Mutating a minibinder against a SUKH-4 immunity protein

The target was a SUKH-4 immunity protein from Micromonosporaceae, or possibly one domain of it.

Target sequence: MSAPVEDVPGWESLSPELRERFRAADLPAALLKLDDSANFLLGPALTEQDVPPLGQLLRFGYGTGLFEGEFCLSLATGAVHLIRPDLPPNFVNSTLDQFGQSARLTLRYERDLTEGDVDTYTDAAEQIRAGIARIDPAADETDTYWDSLYYELAAGTYTNFE

Starting binder sequence: DREEEIERLADRFLAEAPEYEGDIAYVSIDEAIDYAAANGLPLTKDEQVELMRLFRKRKPGSRIRRDDGGELSLYYRIR

The two are predicted to dock like this:
Amino acid sequence: MSAPVEDVPGWESLSPELRERFRAADLPAALLKLDDSANFLLGPALTEQDVPPLGQLLRFGYGTGLFEGEFCLSLATGAVHLIRPDLPPNFVNSTLDQFGQSARLTLRYERDLTEGDVDTYTDAAEQIRAGIARIDPAADETDTYWDSLYYELAAGTYTNFE
Amino acid sequence: DREEEIERLADRFLAEAPEYEGDIAYVSIDEAIDYAAANGLPLTKDEQVELMRLFRKRKPGSRIRRDDGGELSLYYRIR
């Protein structure tokens, strides 16, 4: 049985080392889908590109809507950035593995975030922030991707209430 | 005392700033944050989260959403 990333176009072009990193990261196919938007979707292709000032990046995912952009792995540093239209790159995680851990942590609270009351989704947001700080302290700094997402989670933006 | 000022801000906006569309009321959270800053109470991110929590607790069954223009508001039914 293959991981979701192995079905993404471009997988066969990756070095054995990169394939091993992506397998180990165990990336989800999606994170926090809401109607026609999502915070993270795997794919649509694994594509290398040069993004000054960061250099060579490998795009592996994307967000739509409020978090529009491309999730890219820096081939020079191993860090993950969100490359946004007409905005500076936004730091996500220090490594791909830490991004995978952070995303899976968030998914464990998905029901609380989407179906919970204010106390439930606020507590979930705080647990996610604390867990991400333990996984990757750099990801918990001001104005990073995860810091911005914390604000939206705490607001209840992803609840399914009508 | 900052906690008391944040509570007063929430209570003020819920009392004086609702706008209405049919049986739905809405109160701009962004306007509350801007008002606070303009009146000497610039809120930190944690304080903004507390303000949002207070809005939700004061209006059970409400929800916070961004509109098409990106403005964050509290929505609740009048009845």

All structures and binding outcomes described here are computer predictions, not measurements.

1. The first step combined two mutations in the binder's strands, p.Arg63Gly/p.Tyr76Phe. Arg63 had rested against the target's Phe161, while Tyr76 had no consistent contact with the target. Predicted affinity increased, and this design became the baseline. Gly63 only grazed Phe161, and Phe76 stayed clear of the target. Elsewhere in the binder, Tyr75 now lay against Phe161 and Lys45 against the target's Tyr150, although Arg65 lost a hydrogen bond to the target's Thr159. Removing the long arginine may have let Phe161 settle against an aromatic partner, but the two mutations arrived together and neither can take the credit alone.

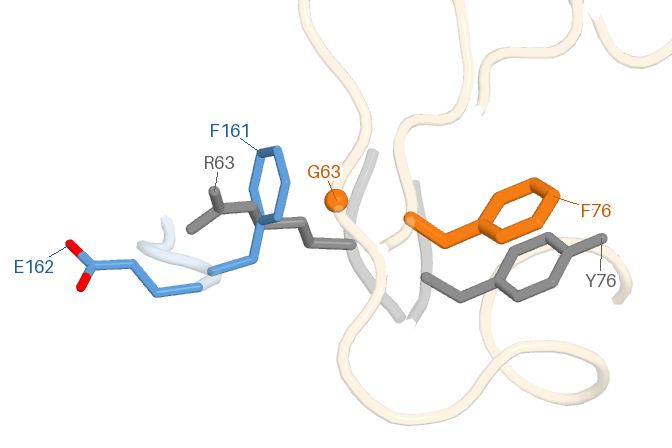
The p.Arg63Gly/p.Tyr76Phe mutations near target Phe161 and Glu162, with old side chains in gray, new ones in orange and target residues in blue. These views use one predicted model apiece and draw its polar contacts as dashes; the text counts only contacts that most of the models share.

2. Next came p.Arg56Asp/p.Gly61Ser. The binder's Arg56, in helix 3, had lain against the target's Val118 and Tyr121 and formed a hydrogen bond with the tyrosine. Gly61, in a loop, had just brushed the target's Phe161 and Glu162. The modelled interaction got much weaker, and the variant could not be placed reliably on the target. Aspartate is probably too short to cover the surface that arginine did, and it brings negative charge to an acidic region. Serine may also have disturbed the loop, so the cause could lie at either position.

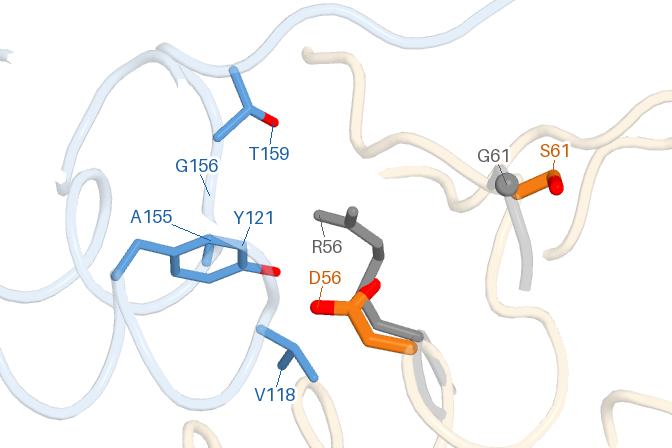
The p.Arg56Asp/p.Gly61Ser variant overlaid on the baseline's pose, with target Val118, Tyr121, Ala155, Gly156 and Thr159.

3. The mutation p.Leu72Phe enlarged a residue in the binder's strand 4 that had made only glancing contact with the target's Tyr151. Predicted binding was reduced, and leucine was kept. Phe72 pressed against both Tyr151 and Glu152 of the target. The binder's Arg56 also gained a hydrogen bond to the backbone of target Ala155, while its Gly61 and Arg77 reached target Glu162, the former through a hydrogen bond between backbones. These added contacts do not explain the decline. The ring may have fitted poorly in the space that leucine filled, a reminder that touching more of a target need not help.

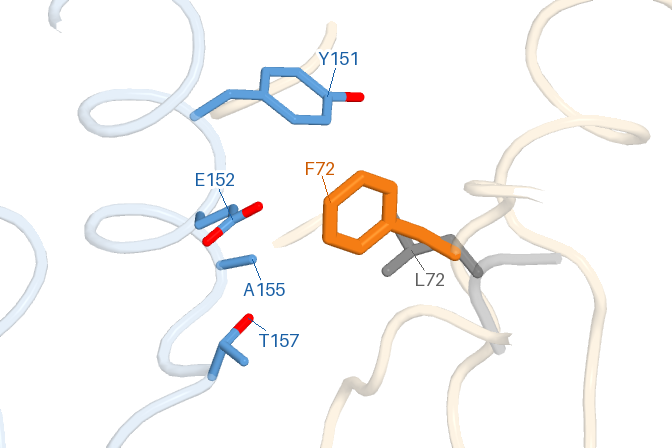
The p.Leu72Phe mutation beside target Tyr151, Glu152, Ala155 and Thr157.

4. With p.Gly63Ala, a methyl group was added in the binder's strand 3, where glycine had scarcely met the target's Phe161. Predicted binding was essentially unchanged, so the baseline retained Gly63. Ala63 made fuller contact with Phe161, and the binder's Lys45 nestled against its existing salt-bridge partner, target Asp147. Position 63 apparently had room for either small residue, with little to gain from the extra contact.

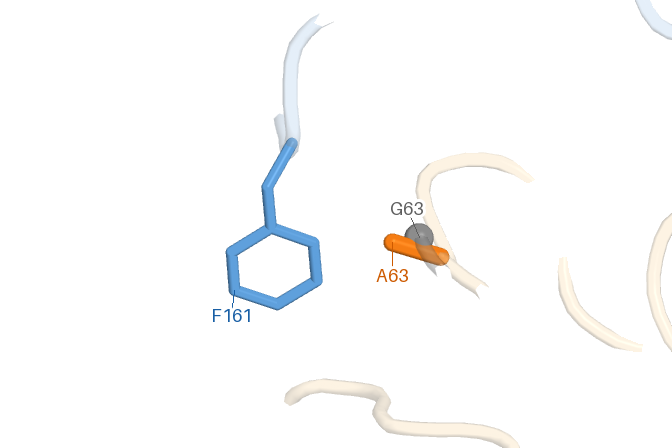
The p.Gly63Ala mutation next to target Phe161.

5. Two residues of the binder's helix 3 changed in p.Val49Thr/p.Arg56Met. Val49 had sat against the target's Tyr150, Tyr151 and Ala154, and Arg56 against Val118 and Tyr121, with its hydrogen bond to the latter. The predicted effect was strongly negative, with no dependable binding arrangement, and the pair was dropped. Threonine is close to valine in shape but puts a hydroxyl into a largely nonpolar patch. Methionine keeps much of arginine's length but lacks its charge and cannot donate a hydrogen bond. Either change could have been costly.

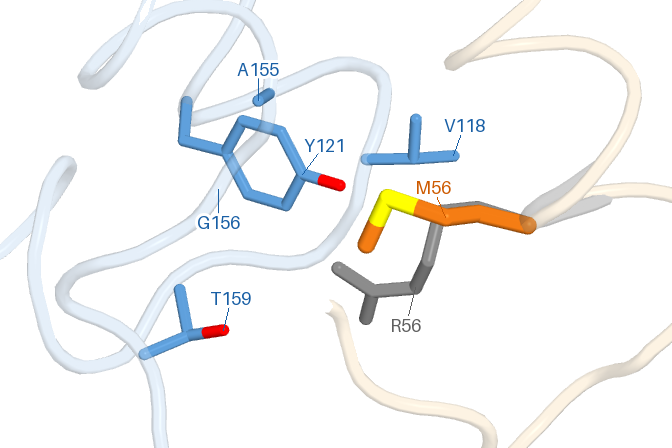
The p.Arg56Met mutation overlaid on the baseline's pose, with target Val118, Tyr121, Ala155, Gly156 and Thr159.

6. The step p.Leu72Ile exchanged the binder's leucine, at the edge of the target's Tyr151, for its isomer. Predicted affinity decreased sharply, and the position of the binder on the target became uncertain. Leucine stayed. Isoleucine is just as large and about as hydrophobic, but it branches closer to the backbone. Taken with the phenylalanine result, this suggested that the exact shape of residue 72 mattered, perhaps for arranging the binder's own side chains around Tyr151.

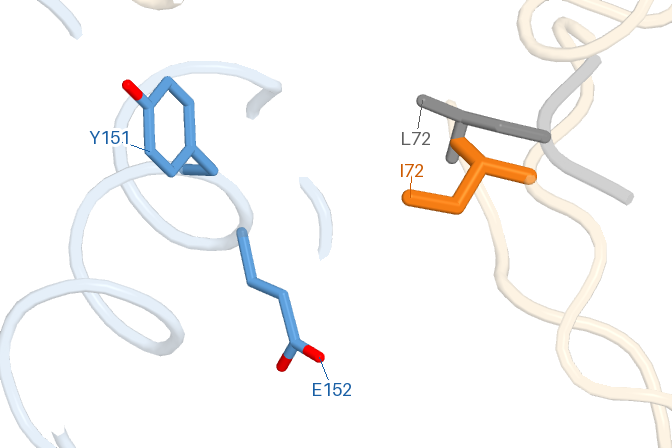
The p.Leu72Ile mutation with target Tyr151 and Glu152.

7. In p.Gly61Met, a long side chain was introduced at the binder's loop glycine, which had lightly touched the target's Phe161 and Glu162. Predicted binding was greatly reduced, leaving no trustworthy model of the complex, and the mutation was discarded. Glycine can adopt backbone angles that other residues find difficult, and it allows neighbouring chains to come close. The loop may have depended on either property. This isolated mutation also showed that a change at position 61 could have been enough to account for step 2.

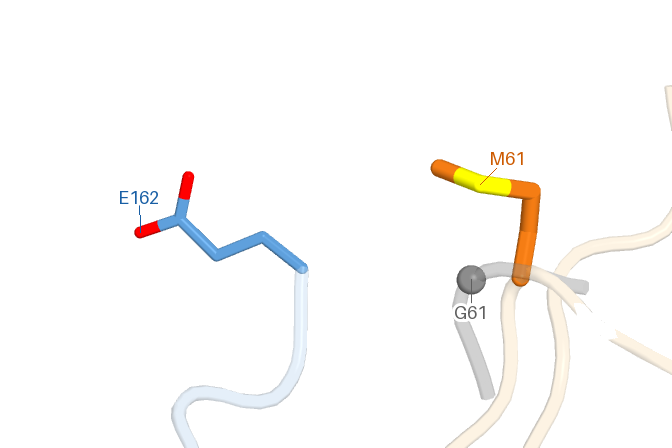
The p.Gly61Met mutation near target Glu162.

8. The mutation p.Lys45Glu reversed a charge in the binder's helix 3. Lys45 had formed a salt bridge with the target's Asp147 while lying along Tyr150 and Tyr151. The modelled interaction became far weaker, no convincing docked arrangement emerged, and the baseline stood. Lysine plausibly suited this site because its carbon chain could rest on the aromatic rings while its positive tip reached the aspartate. Glutamate would shorten that chain and turn the attraction into repulsion.

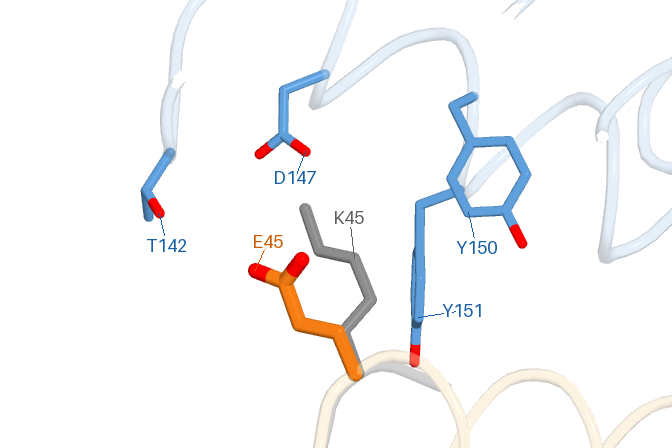
The p.Lys45Glu variant overlaid on the baseline's pose, with target Thr142, Asp147, Tyr150 and Tyr151.

9. Further along the same helix, p.Arg53Lys replaced a binder arginine that had contacted the target's Val118 and formed a salt bridge with Asp119. Predicted binding was improved, and Lys53 was carried into the new baseline. The lysine lay against Val118 and Thr122 of the target without making the salt bridge, and the binder's Gly61 gained a backbone hydrogen bond with the backbone of target Glu162. The slimmer side chain may have fitted this surface better. Losing the salt bridge perhaps cost little because the binder's Lys57 could also pair with Asp119.

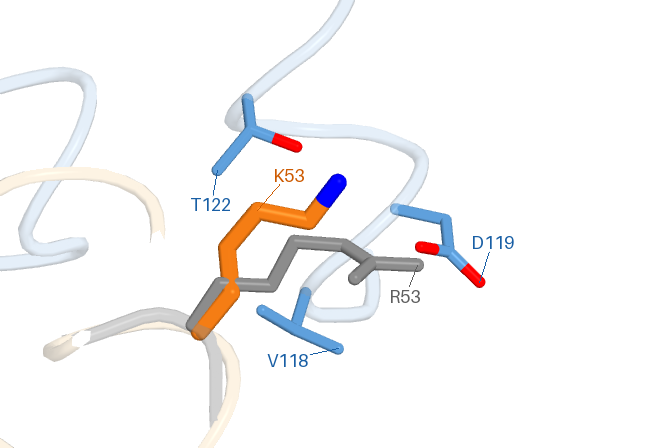
The p.Arg53Lys mutation beside target Val118, Asp119 and Thr122.

10. The step p.Leu72Ala shortened the binder's Leu72, whose only link to the target had been its slight contact with Tyr151. Predicted affinity fell steeply, so leucine was again retained. Ala72 made no lasting contact with the target, and the losses extended to helix 3. There Gln48 lost its hydrogen bond to target Tyr151, Met52 came away from the same ring, and Lys45 no longer rested on target Tyr150. Leu72 therefore seemed to support the surface that received these tyrosines, a job that the smaller, larger and differently branched replacements all did less well.

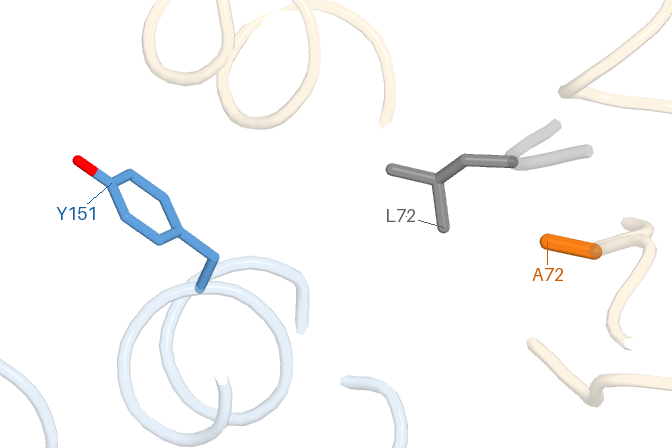
The p.Leu72Ala mutation next to target Tyr151.

11. In the binder's strand 3, p.Arg65Lys altered a residue that had been hydrogen-bonded to the target's backbone at Gly156, Thr157 and Thr159. The modelled interaction got stronger, and this variant became the baseline. Lys65 kept the bonds to Thr157 and Thr159 but not the one to Gly156, and the bond between binder Gly61 and target Glu162 disappeared. The contacts alone do not account for the gain. One possibility is that lysine's compact amino group sat more comfortably among the loop's backbone oxygens than arginine's broad, flat end.

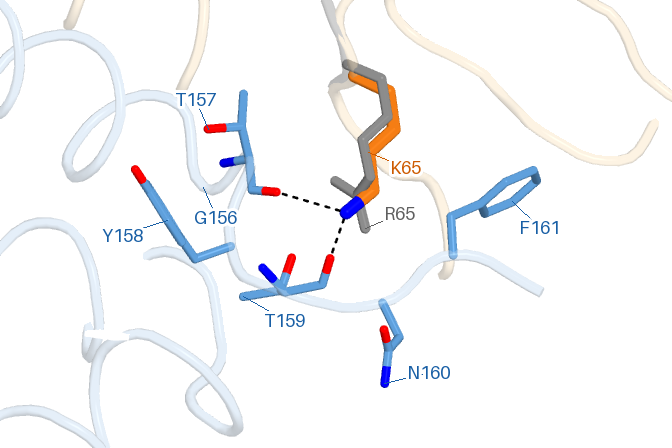
The p.Arg65Lys mutation against the target loop from Gly156 to Phe161.

12. The pair p.Val49Ile/p.Arg56Lys changed the binder's Val49, which had rested on the target's Tyr150, Tyr151 and Ala154, and its Arg56, which had contacted Val118 and hydrogen-bonded to Tyr121. The predicted effect was about neutral, and neither mutation was adopted. Ile49 touched the same residues as valine. Lys56 still lay against Val118 and Tyr121, but without the hydrogen bond. Unless the two effects cancelled, this suggested that a nonpolar residue at 49 and a long, positive one at 56 were sufficient, and that the hydrogen bond was dispensable.

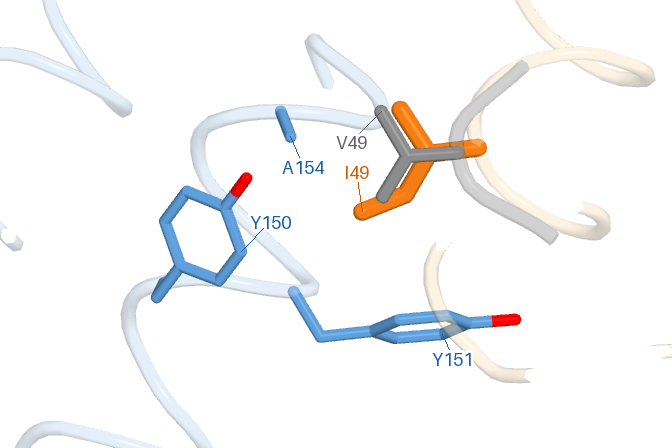
The p.Val49Ile mutation with target Tyr150, Tyr151 and Ala154.

13. The binder's loop and strand 3 were mutated together in p.Gly61Asn/p.Arg66Lys. Gly61 had skimmed the target's Phe161, while Arg66 had leaned on the target's Leu66 and formed a salt bridge with Glu152. Predicted binding was severely reduced, the complex could not be modelled with confidence, and both original residues stayed. Every variant that replaced Gly61 had now fared badly, which made the asparagine a reasonable suspect. Lysine preserved the charge at 66 but might have lacked the necessary reach, and this step could not separate the two explanations.

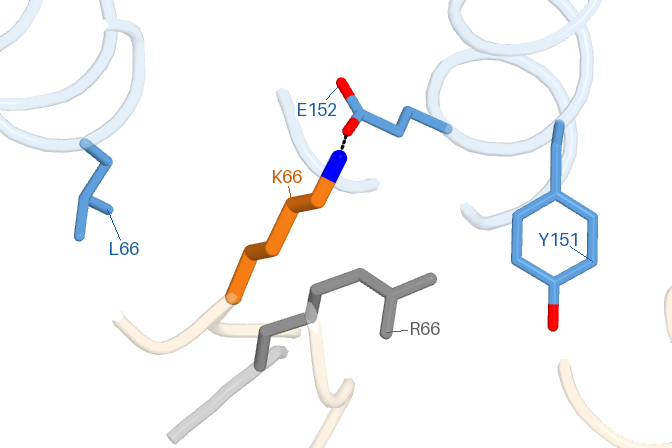
The p.Arg66Lys mutation near target Leu66, Tyr151 and Glu152.

14. In p.Lys45Tyr/p.Tyr75Leu, the binder gained one aromatic ring and gave up another. Lys45 had paired with the target's Asp147 and lain along Tyr150 and Tyr151, and Tyr75, in strand 4, had contacted the target's Phe161. The effect on predicted binding was large and negative, so the baseline was kept. Tyr45 touched the same target residues and formed a hydrogen bond to the backbone of Asp147, but the salt bridge was gone. Leu75 still met Phe161. A need for positive charge at 45 would fit both this result and step 8, although losing the ring at 75 may also have contributed.

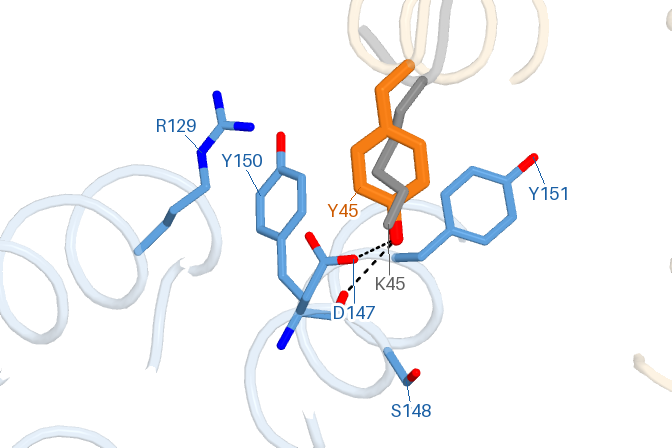
The p.Lys45Tyr mutation with target Arg129, Asp147, Ser148, Tyr150 and Tyr151.

15. The mutation p.Glu7Ala removed a negative charge from the binder's helix 1, at a residue that had made no persistent contact with the target. Predicted affinity stayed about the same, and Glu7 remained in the baseline. Ala7 did not engage the target either. Alanine is well accommodated in helices, and a change away from the interface probably left the binding surface undisturbed.

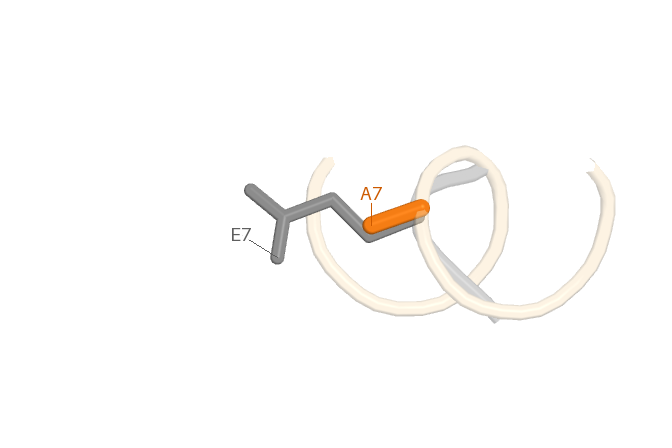
The p.Glu7Ala mutation, with no target residue near enough to be drawn.

16. The step p.Arg56Asn/p.Arg66Glu replaced two binder arginines. Arg56 had lain against the target's Val118 and Tyr121, hydrogen-bonding to the latter, and Arg66 had touched the target's Leu66 and paired with Glu152. The modelled interaction got dramatically weaker, with no reliable placement of the binder, and the variant was set aside. Asparagine lacked the length and charge shared by arginine and lysine at 56, while glutamate at 66 would have faced another negative charge. Both are plausible causes, but neither was tested alone.

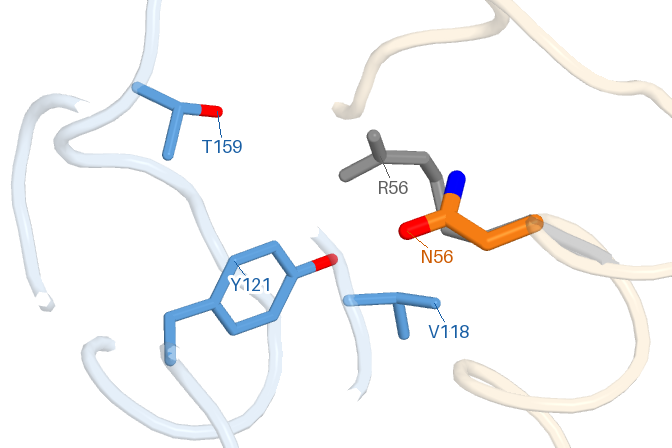
The p.Arg56Asn mutation overlaid on the baseline's pose, with target Val118, Tyr121 and Thr159.

The best design overall was the baseline from step 11, carrying p.Arg53Lys/p.Arg63Gly/p.Arg65Lys/p.Tyr76Phe. Its predicted binding was greatly improved over the starting design, and its interface was modelled with confidence.

Final binder sequence: DREEEIERLADRFLAEAPEYEGDIAYVSIDEAIDYAAANGLPLTKDEQVELMKLFRKRKPGSGIKRDDGGELSLYFRIR

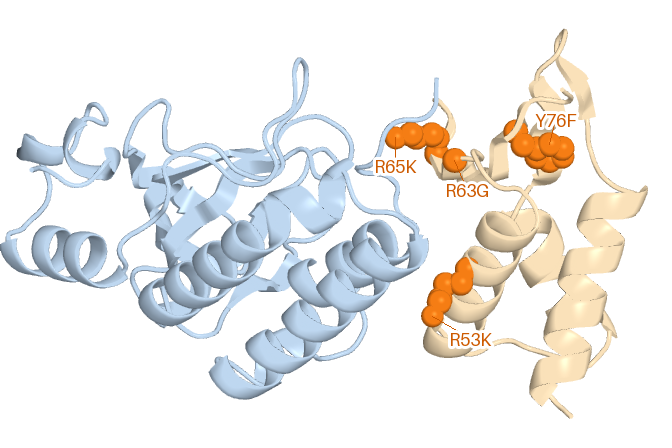
The whole final complex, with the target in pale blue, the binder in pale orange and the side chains that differ from the start as orange spheres.

For this target, the predictions favored a nonpolar centre bordered by long, positively charged side chains. In the binder's helix 3, Val49 and Met52 covered the target patch formed by Tyr150, Tyr151, Ala154 and Ala155, with Gln48 hydrogen-bonding to Tyr151 and Ile64 joining from strand 3. Around them, binder Lys45, Lys57 and Arg66 paired with target Asp147, Asp119 and Glu152, respectively, and binder Asp46 paired with target Arg129. Of these charged residues, only Lys45 was tested alone.

The predictions preferred lysine to arginine at binder position 53, against target Val118 and Thr122, and at 65, against the backbone of the target loop. Position 56 appeared to accept either residue. Beside target Phe161, glycine and alanine served equally at binder position 63, while Ile24 and Tyr75 supplied nonpolar contact.

The clearest changes to avoid, according to the predictions, were reversing the charge at binder position 45, adding a bulky side chain at Gly61 and replacing Leu72. Variants that removed the positive charge at 56 or 66, or made 49 polar, also did badly, though always alongside another mutation. Gly61 and Leu72 hardly touched the target, yet both appeared important to the modelled interface.